# Side-chain swaps in a minibinder against a head-to-tail stopper

The target is a head-to-tail stopper protein from Streptosporangiaceae.

Target sequence: MTDRVLEQALADGRREALALMRDTCTIERKSGTSFDPTTGKNTATWAPVYTGPCRVKATAAGNDVQFGEGEATLHKYEIRLPWDAAPEVRREDRVTVTASDDQWVLGRHLEVVDVGFNGTSTARRITVEDRS

Starting minibinder: SIRREFRRKVAEFLRFSPAERRRRIERARRAGLADEPDAEDFLFIFFGRTGRPDVTVDQILSVFSQEQLMMILNVFLPFLLQ

Predicted starting complex, target first:
Amino acid sequence: MTDRVLEQALADGRREALALMRDTCTIERKSGTSFDPTTGKNTATWAPVYTGPCRVKATAAGNDVQFGEGEATLHKYEIRLPWDAAPEVRREDRVTVTASDDQWVLGRHLEVVDVGFNGTSTARRITVEDRS
Amino acid sequence: SIRREFRRKVAEFLRFSPAERRRRIERARRAGLADEPDAEDFLFIFFGRTGRPDVTVDQILSVFSQEQLMMILNVFLPFLLQ
């Protein structure tokens, strides 16, 4: 950012992007495993990375997708986080959408497969997949 | 040039009233065209939610890479102008 006016416009845009984040999610990172006596197996344990607002967007139906098979597009979501939230989020983190008008995504465990941000982004954007 | 054509299309869009610009931006958001990251950032930075052109086109041209400007110019701006 090379201009005070542009810095202010970016800050205003980030505030307006945040105002559209009407969903809520949690993001967690695998911290180890523990024995689960209910299943008799070791299961992953998870530590919190982020809880807060987000905006969830499924890949639009009918959009020309780059895949050759159906597995990626029907299970992919793009999630906008506040531009300064969770700078440590990374691949393999787990996202759960805990509040949303989009009933398809609620409660699913989604895996982070890509993280995108640059100095002019109005949101931190992550790509997640439903690997189930 | 990409920069000259970008300026021309933005100038064309700015000739609409503020209310008309808001309606066109809202139409693009309802159509999902504003969900592409570059279009989304362009809208939030340059117009906000209601269309406020207090940032100059030259300032916007200094922010985005040529590839980003091409997407905005060839896909997003034509939709706003239709």

Every structure and binding effect described here is a computational prediction, with no experimental measurement behind it.

## Round 1: D41Q

What happens when Asp41, in the binder's third helix, becomes glutamine?

Prediction: The design ranks far worse than the starting incumbent. Asp41 packs against target Ser121 and Thr122, hydrogen-bonds to Thr122's side chain and backbone, and forms a salt bridge with Arg125. With Gln41, no reliable pose emerges. Longer and uncharged, glutamine probably cannot reproduce this network.

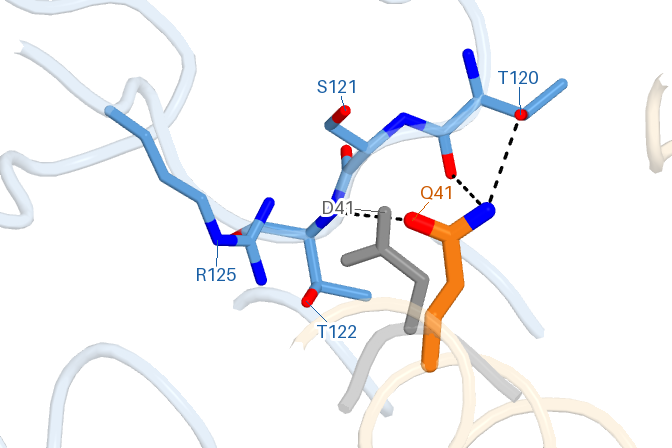
D41Q beside target Ser121, Thr122 and Arg125, with the old side chain gray, the new one orange and target residues blue. Throughout, dashed lines are the polar contacts of just the one model drawn; a bond that most other predictions lack is treated as absent in the text.

## Round 2: R52W

How does tryptophan fare in place of binder loop residue Arg52?

Prediction: The swap is harmless, ranking about level with the incumbent, which stays. Neither side chain keeps a lasting contact with the target, which may explain why such different chemistry matters so little.

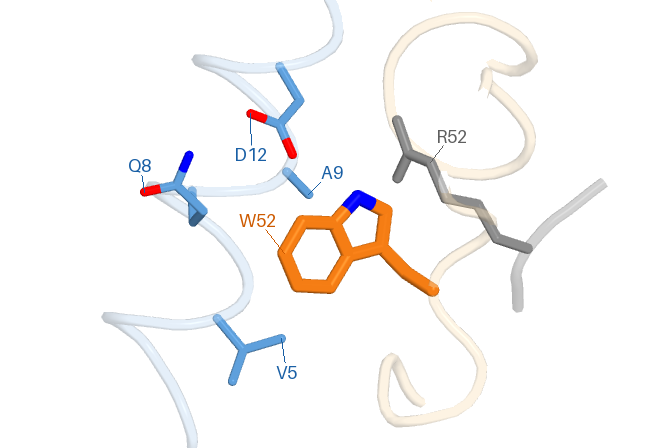
R52W near target Gln8, Ala9 and Asp12, with the old binder laid onto the new pose.

## Round 3: F44I

Can isoleucine stand in for Phe44 in the binder's third helix?

Prediction: The modelled interface deteriorates sharply. Phe44 lies against Gly13, Glu16, Ala17 and Leu20 of the target's helix and reaches Thr122 in its loop. The Ile44 design cannot be placed with confidence. Isoleucine is also hydrophobic, but probably too small and branched to cover the same surface as the ring.

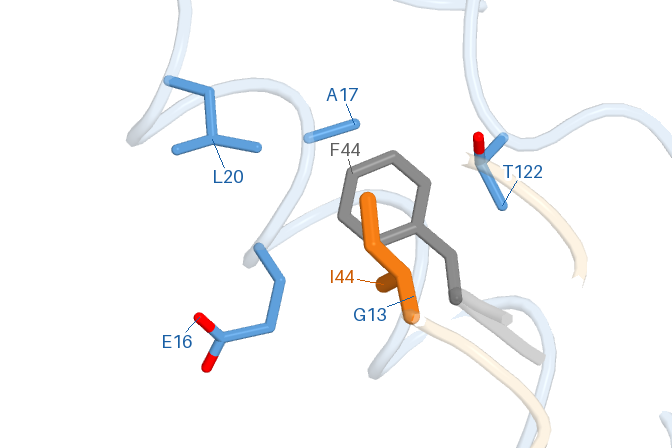
F44I with target Gly13, Glu16, Ala17, Leu20 and Thr122.

## Round 4: E40L

What does leucine do in place of Glu40, on the same binder helix?

Prediction: Computed binding is greatly reduced. Glu40 forms salt bridges with target Arg55, Arg80 and Arg125, whereas the leucine variant finds no dependable pose. The swap likely leaves this positive cluster without its central counter-charge.

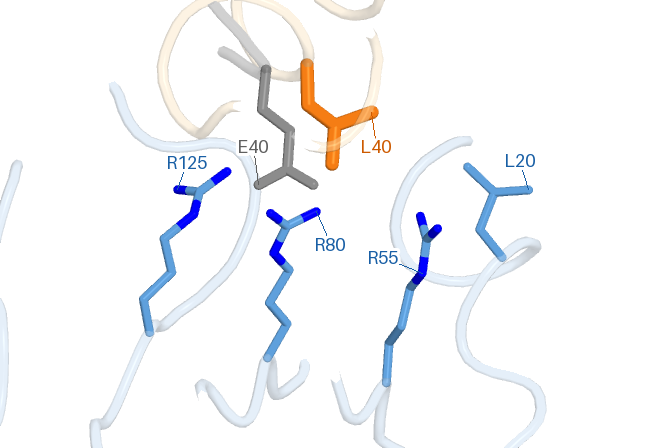
E40L with target Arg55, Arg80 and Arg125.

## Round 5: G48N

What follows from giving binder Gly48, in the third helix, an asparagine side chain?

Prediction: Modelled binding is essentially unchanged, so the incumbent stays. Gly48 only grazes target Glu16, and Asn48 just brushes Asp12 and Glu16. Binder Arg49 stops packing against Glu16, at no evident cost.

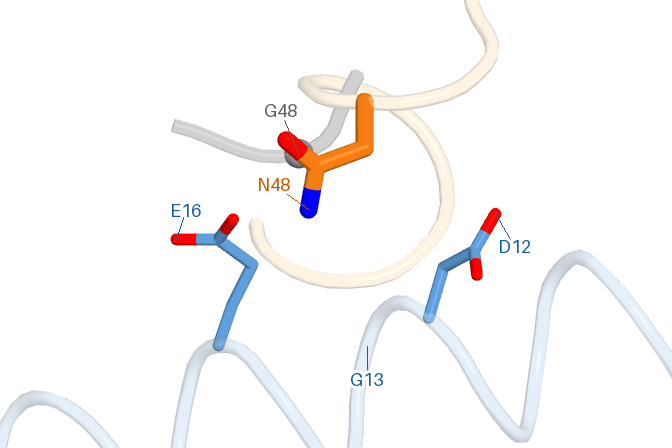
G48N with target Asp12, Gly13 and Glu16.

## Round 6: E40W

How does the binder respond to tryptophan at position 40?

Prediction: It ranks far worse. As with leucine, Glu40's salt bridges to the target's arginines give way to an uncertain pose. Aromatic rings can stack against arginine, but both variants suggest that this site needs negative charge.

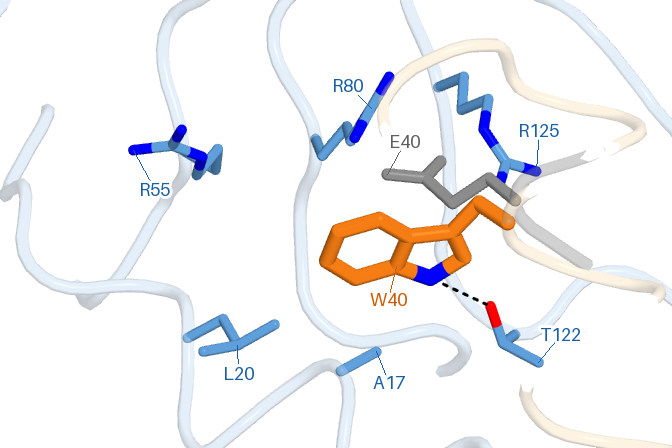
E40W with target Leu20, Arg55, Arg80 and Arg125.

## Round 7: P37D

What is the effect of replacing Pro37, early in the binder's third helix, with aspartate?

Prediction: The swap is harmful. Pro37 rests against target Arg125. Asp37 keeps that contact and adds salt bridges to Arg80 and Arg125, but sits close to the negative Glu78. Elsewhere, binder Arg52 pairs with target Asp12, while binder Asp35 loses its bridge to Lys57. Repulsion and the loss of proline's rigidity may outweigh the gains.

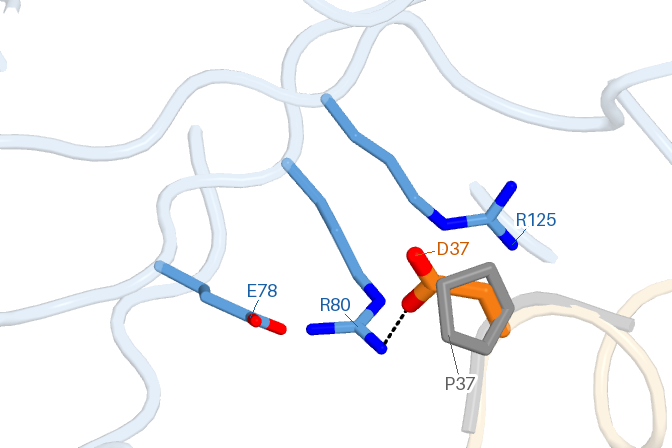
P37D with target Glu78, Arg80 and Arg125.

## Round 8: G48V

How does valine compare with glycine at binder position 48?

Prediction: The modelled interface deteriorates. Val48 packs against target Asp12 and Glu16, where glycine hardly made contact. Binder Arg52 gains a salt bridge to Asp12, and binder Arg49 leaves Glu16. A nonpolar branch may suit these acidic neighbours less well than asparagine's amide does.

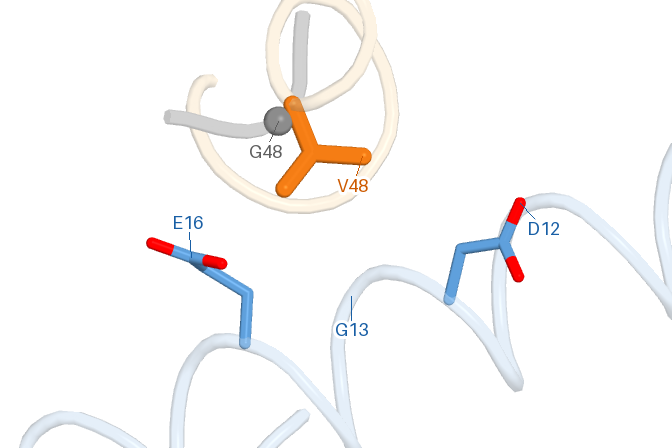
G48V with target Asp12, Gly13 and Glu16.

## Round 9: R49M

What happens when Arg49, in the binder's third helix, becomes methionine?

Prediction: The design ranks better, and R49M enters the incumbent. Arg49 lay against target Glu16 without a salt bridge, whereas Met49 packs on Ala9 and Asp12 in a shifted pose. Methionine's flexible, nonpolar chain plausibly fits the surface around Ala9.

Binder Arg29 now pairs with target Glu16, and binder Ile45 reaches Gly13. Binder Asp35 gives up its packing and salt bridge with Lys57, and its backbone hydrogen bond moves from Arg80 to Lys57. The benefit may partly come from this wider rearrangement.

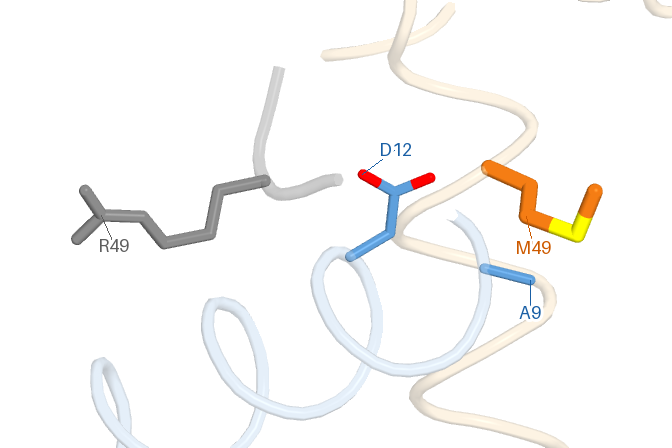
R49M with target Ala9 and Asp12, the old binder laid onto the new pose.

## Round 10: G48A

With Met49 in place, what does alanine do at binder position 48?

Prediction: Computed binding drops steeply. Gly48 lightly brushes target Asp12, Arg15 and Glu16, and the alanine variant has no trustworthy pose. These contacts do not explain the drop, and the larger asparagine was tolerated earlier. The shifted pose may leave less room, but that is conjecture.

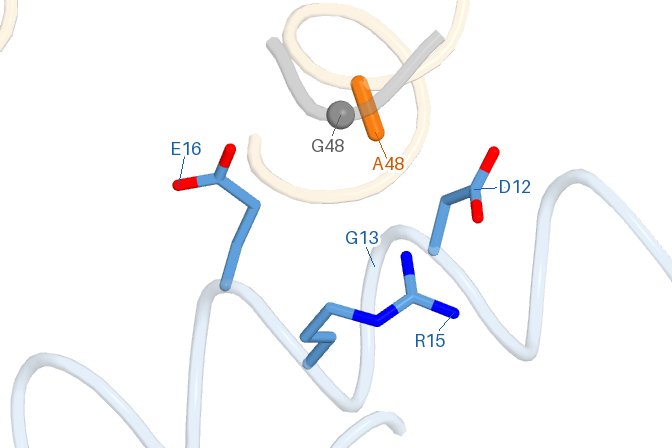
G48A with target Asp12, Gly13, Arg15 and Glu16.

## Round 11: M49L

Can leucine take over from the binder's Met49?

Prediction: The swap is strongly harmful. Methionine's packing on target Ala9 and Asp12 is replaced by a pose too uncertain to interpret. The side chains are similar in size and both hydrophobic, so leucine's branched shape may be the difficulty.

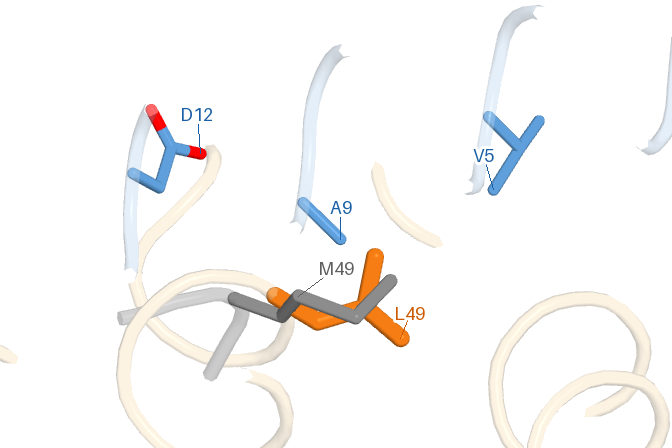
M49L with target Val5, Ala9 and Asp12.

## Round 12: M49W

And how does tryptophan fare at that position?

Prediction: It ranks worse, so Met49 stays. Trp49 still touches target Ala9 but trades Asp12 for Val5. Binder Arg29 leaves Glu16 and approaches the like-charged Arg55. Binder Asp35 moves its salt bridge from Arg55 to Lys57 and loses its backbone hydrogen bond, while binder Pro37 regains Arg125. The position seems to prefer a slim, flexible, uncharged chain.

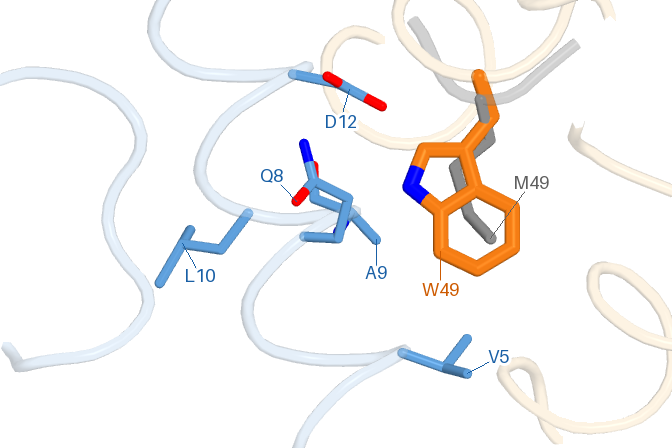
M49W with target Val5, Ala9 and Asp12.

## Round 13: F47A

What comes of trimming Phe47, in the binder's third helix, to alanine?

Prediction: The modelled interface improves, and the incumbent now carries R49M and F47A. Both side chains merely skim target Glu16, so the gain is probably indirect, perhaps from letting the binder settle differently.

Binder Asp35 switches its salt bridge from target Arg55 to Lys57, binder Pro37 packs on Arg125, and binder Val63 meets Val5. Binder Arg29 loses its bridge to Glu16, and binder Ile45 leaves Gly13.

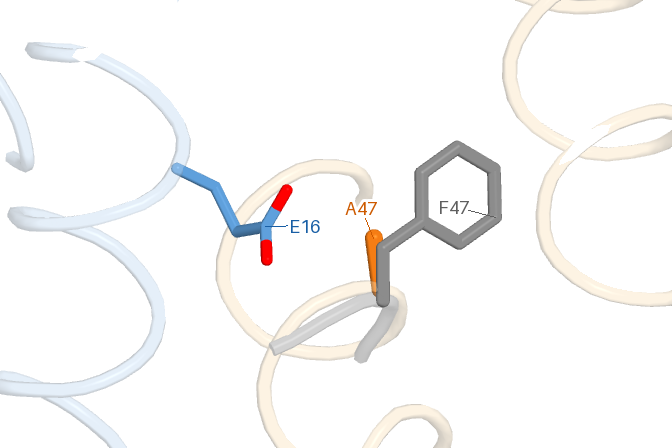
F47A beside target Glu16.

## Round 14: R29L

What does leucine do in place of Arg29, in the binder's second helix?

Prediction: The swap is helpful and joins R49M and F47A in the incumbent. Arg29 packed on target Leu20 but lay near the positive Arg55. Leu29 hardly reaches Leu20, so relief of repulsion is a likelier cause than its own packing. Binder Ala47 and Arg52 also settle against target Glu16 and Asp12 respectively, while binder Val63 leaves Val5.

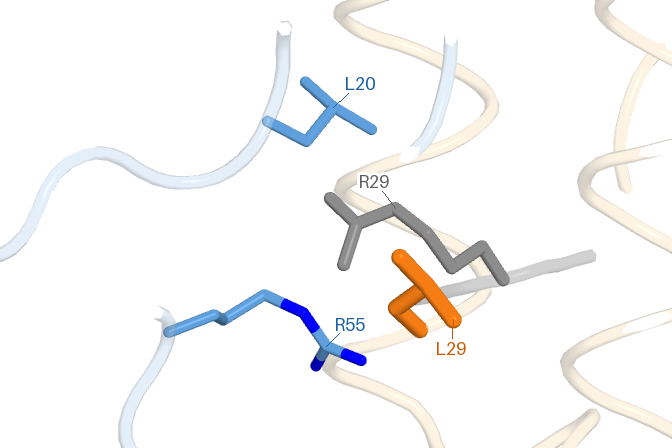
R29L with target Leu20 and Arg55.

## Round 15: D35Q

What changes when binder loop residue Asp35 becomes glutamine?

Prediction: The design ranks about the same, and the incumbent keeps Asp35. Gln35 preserves the backbone hydrogen bond to target Lys57 but loses the salt bridge to it. Binder Glu40 also loses its bridge to Arg125. Unlike the charge at position 40, this one appears dispensable.

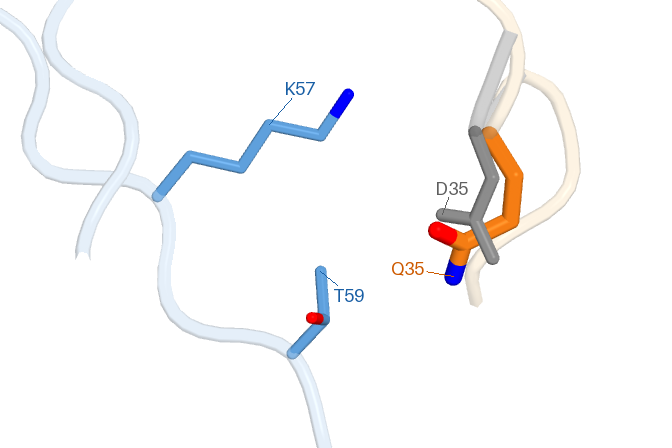
D35Q with target Lys57 and Thr59.

## Round 16: I45Q

How does glutamine compare with Ile45 in the binder's third helix?

Prediction: The swap is harmless but brings no gain, so Ile45 stays. Isoleucine packs on target Ala9 and Thr122, and glutamine on Ala9 and Leu10. Glutamine's methylene groups probably supply enough nonpolar surface despite its polar tip.

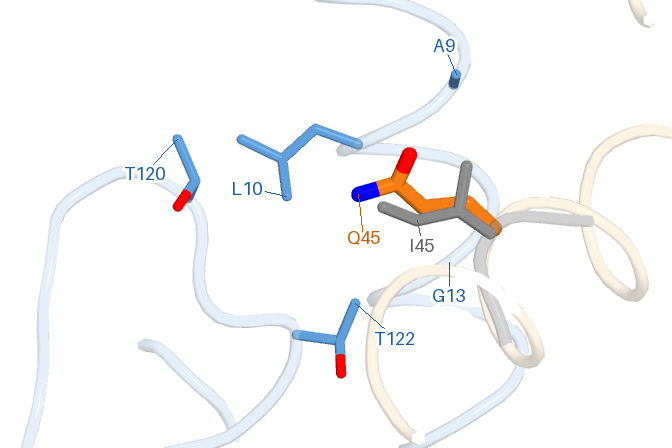
I45Q with target Ala9, Leu10 and Thr122.

## Round 17: I45N

What about asparagine at the same binder position?

Prediction: Modelled binding is greatly reduced. Where Ile45 packs on target Ala9 and Thr122, Asn45 makes only glancing contact with them and with Leu10 and Gly13. Binder Ala47 also loses its packing on Glu16. A methylene shorter than glutamine, asparagine probably lacks the reach and nonpolar surface to fill this spot.

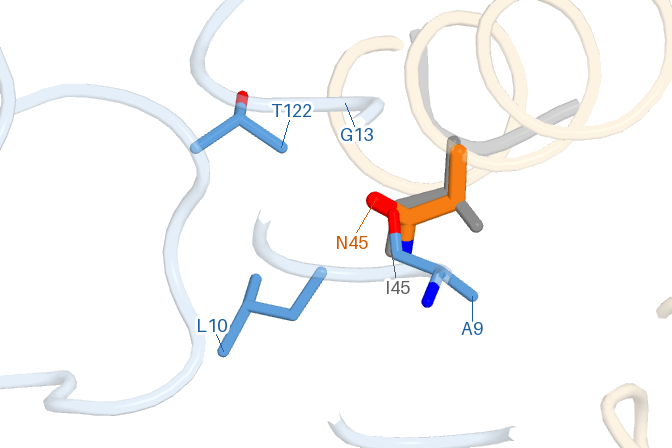
I45N with target Ala9, Leu10, Gly13 and Thr122.

## The resulting design

The best design overall carries R29L, F47A and R49M. It ranks far better than the start, and its interface is predicted with confidence.

Final sequence: SIRREFRRKVAEFLRFSPAERRRRIERALRAGLADEPDAEDFLFIFAGMTGRPDVTVDQILSVFSQEQLMMILNVFLPFLLQ

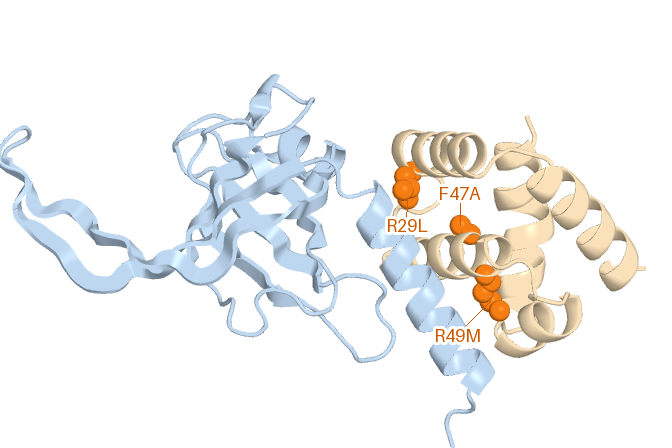
The whole final complex, with the target pale blue, the binder pale orange and side chains that differ from the start as orange spheres.

## What this target wants from a binder

The predictions favor an interface built on the binder's third helix. Glu40 supplies negative charge to target Arg55, Arg80 and Arg125, and short, acidic Asp41 ties into Thr122 and Arg125. Phe44 spreads an aromatic ring between the target's helix and Thr122. Every swap tried at these positions is predicted to be very harmful.

Near target Ala9, the models favor a side chain long enough to pack at binder position 45, isoleucine or glutamine, and flexible methionine at 49. They also prefer small alanine at 47 and uncharged leucine at 29. Proline at 37 and glycine at 48 are the safest choices seen, while 35 and 52 each tolerate the swap tried.

The predictions argue against positive charge near target Arg55, negative charge near Glu78, and, on the binder, asparagine at 45, leucine or tryptophan at 49, and alanine or valine at 48. Extra salt bridges or packing do not by themselves ensure better predicted binding.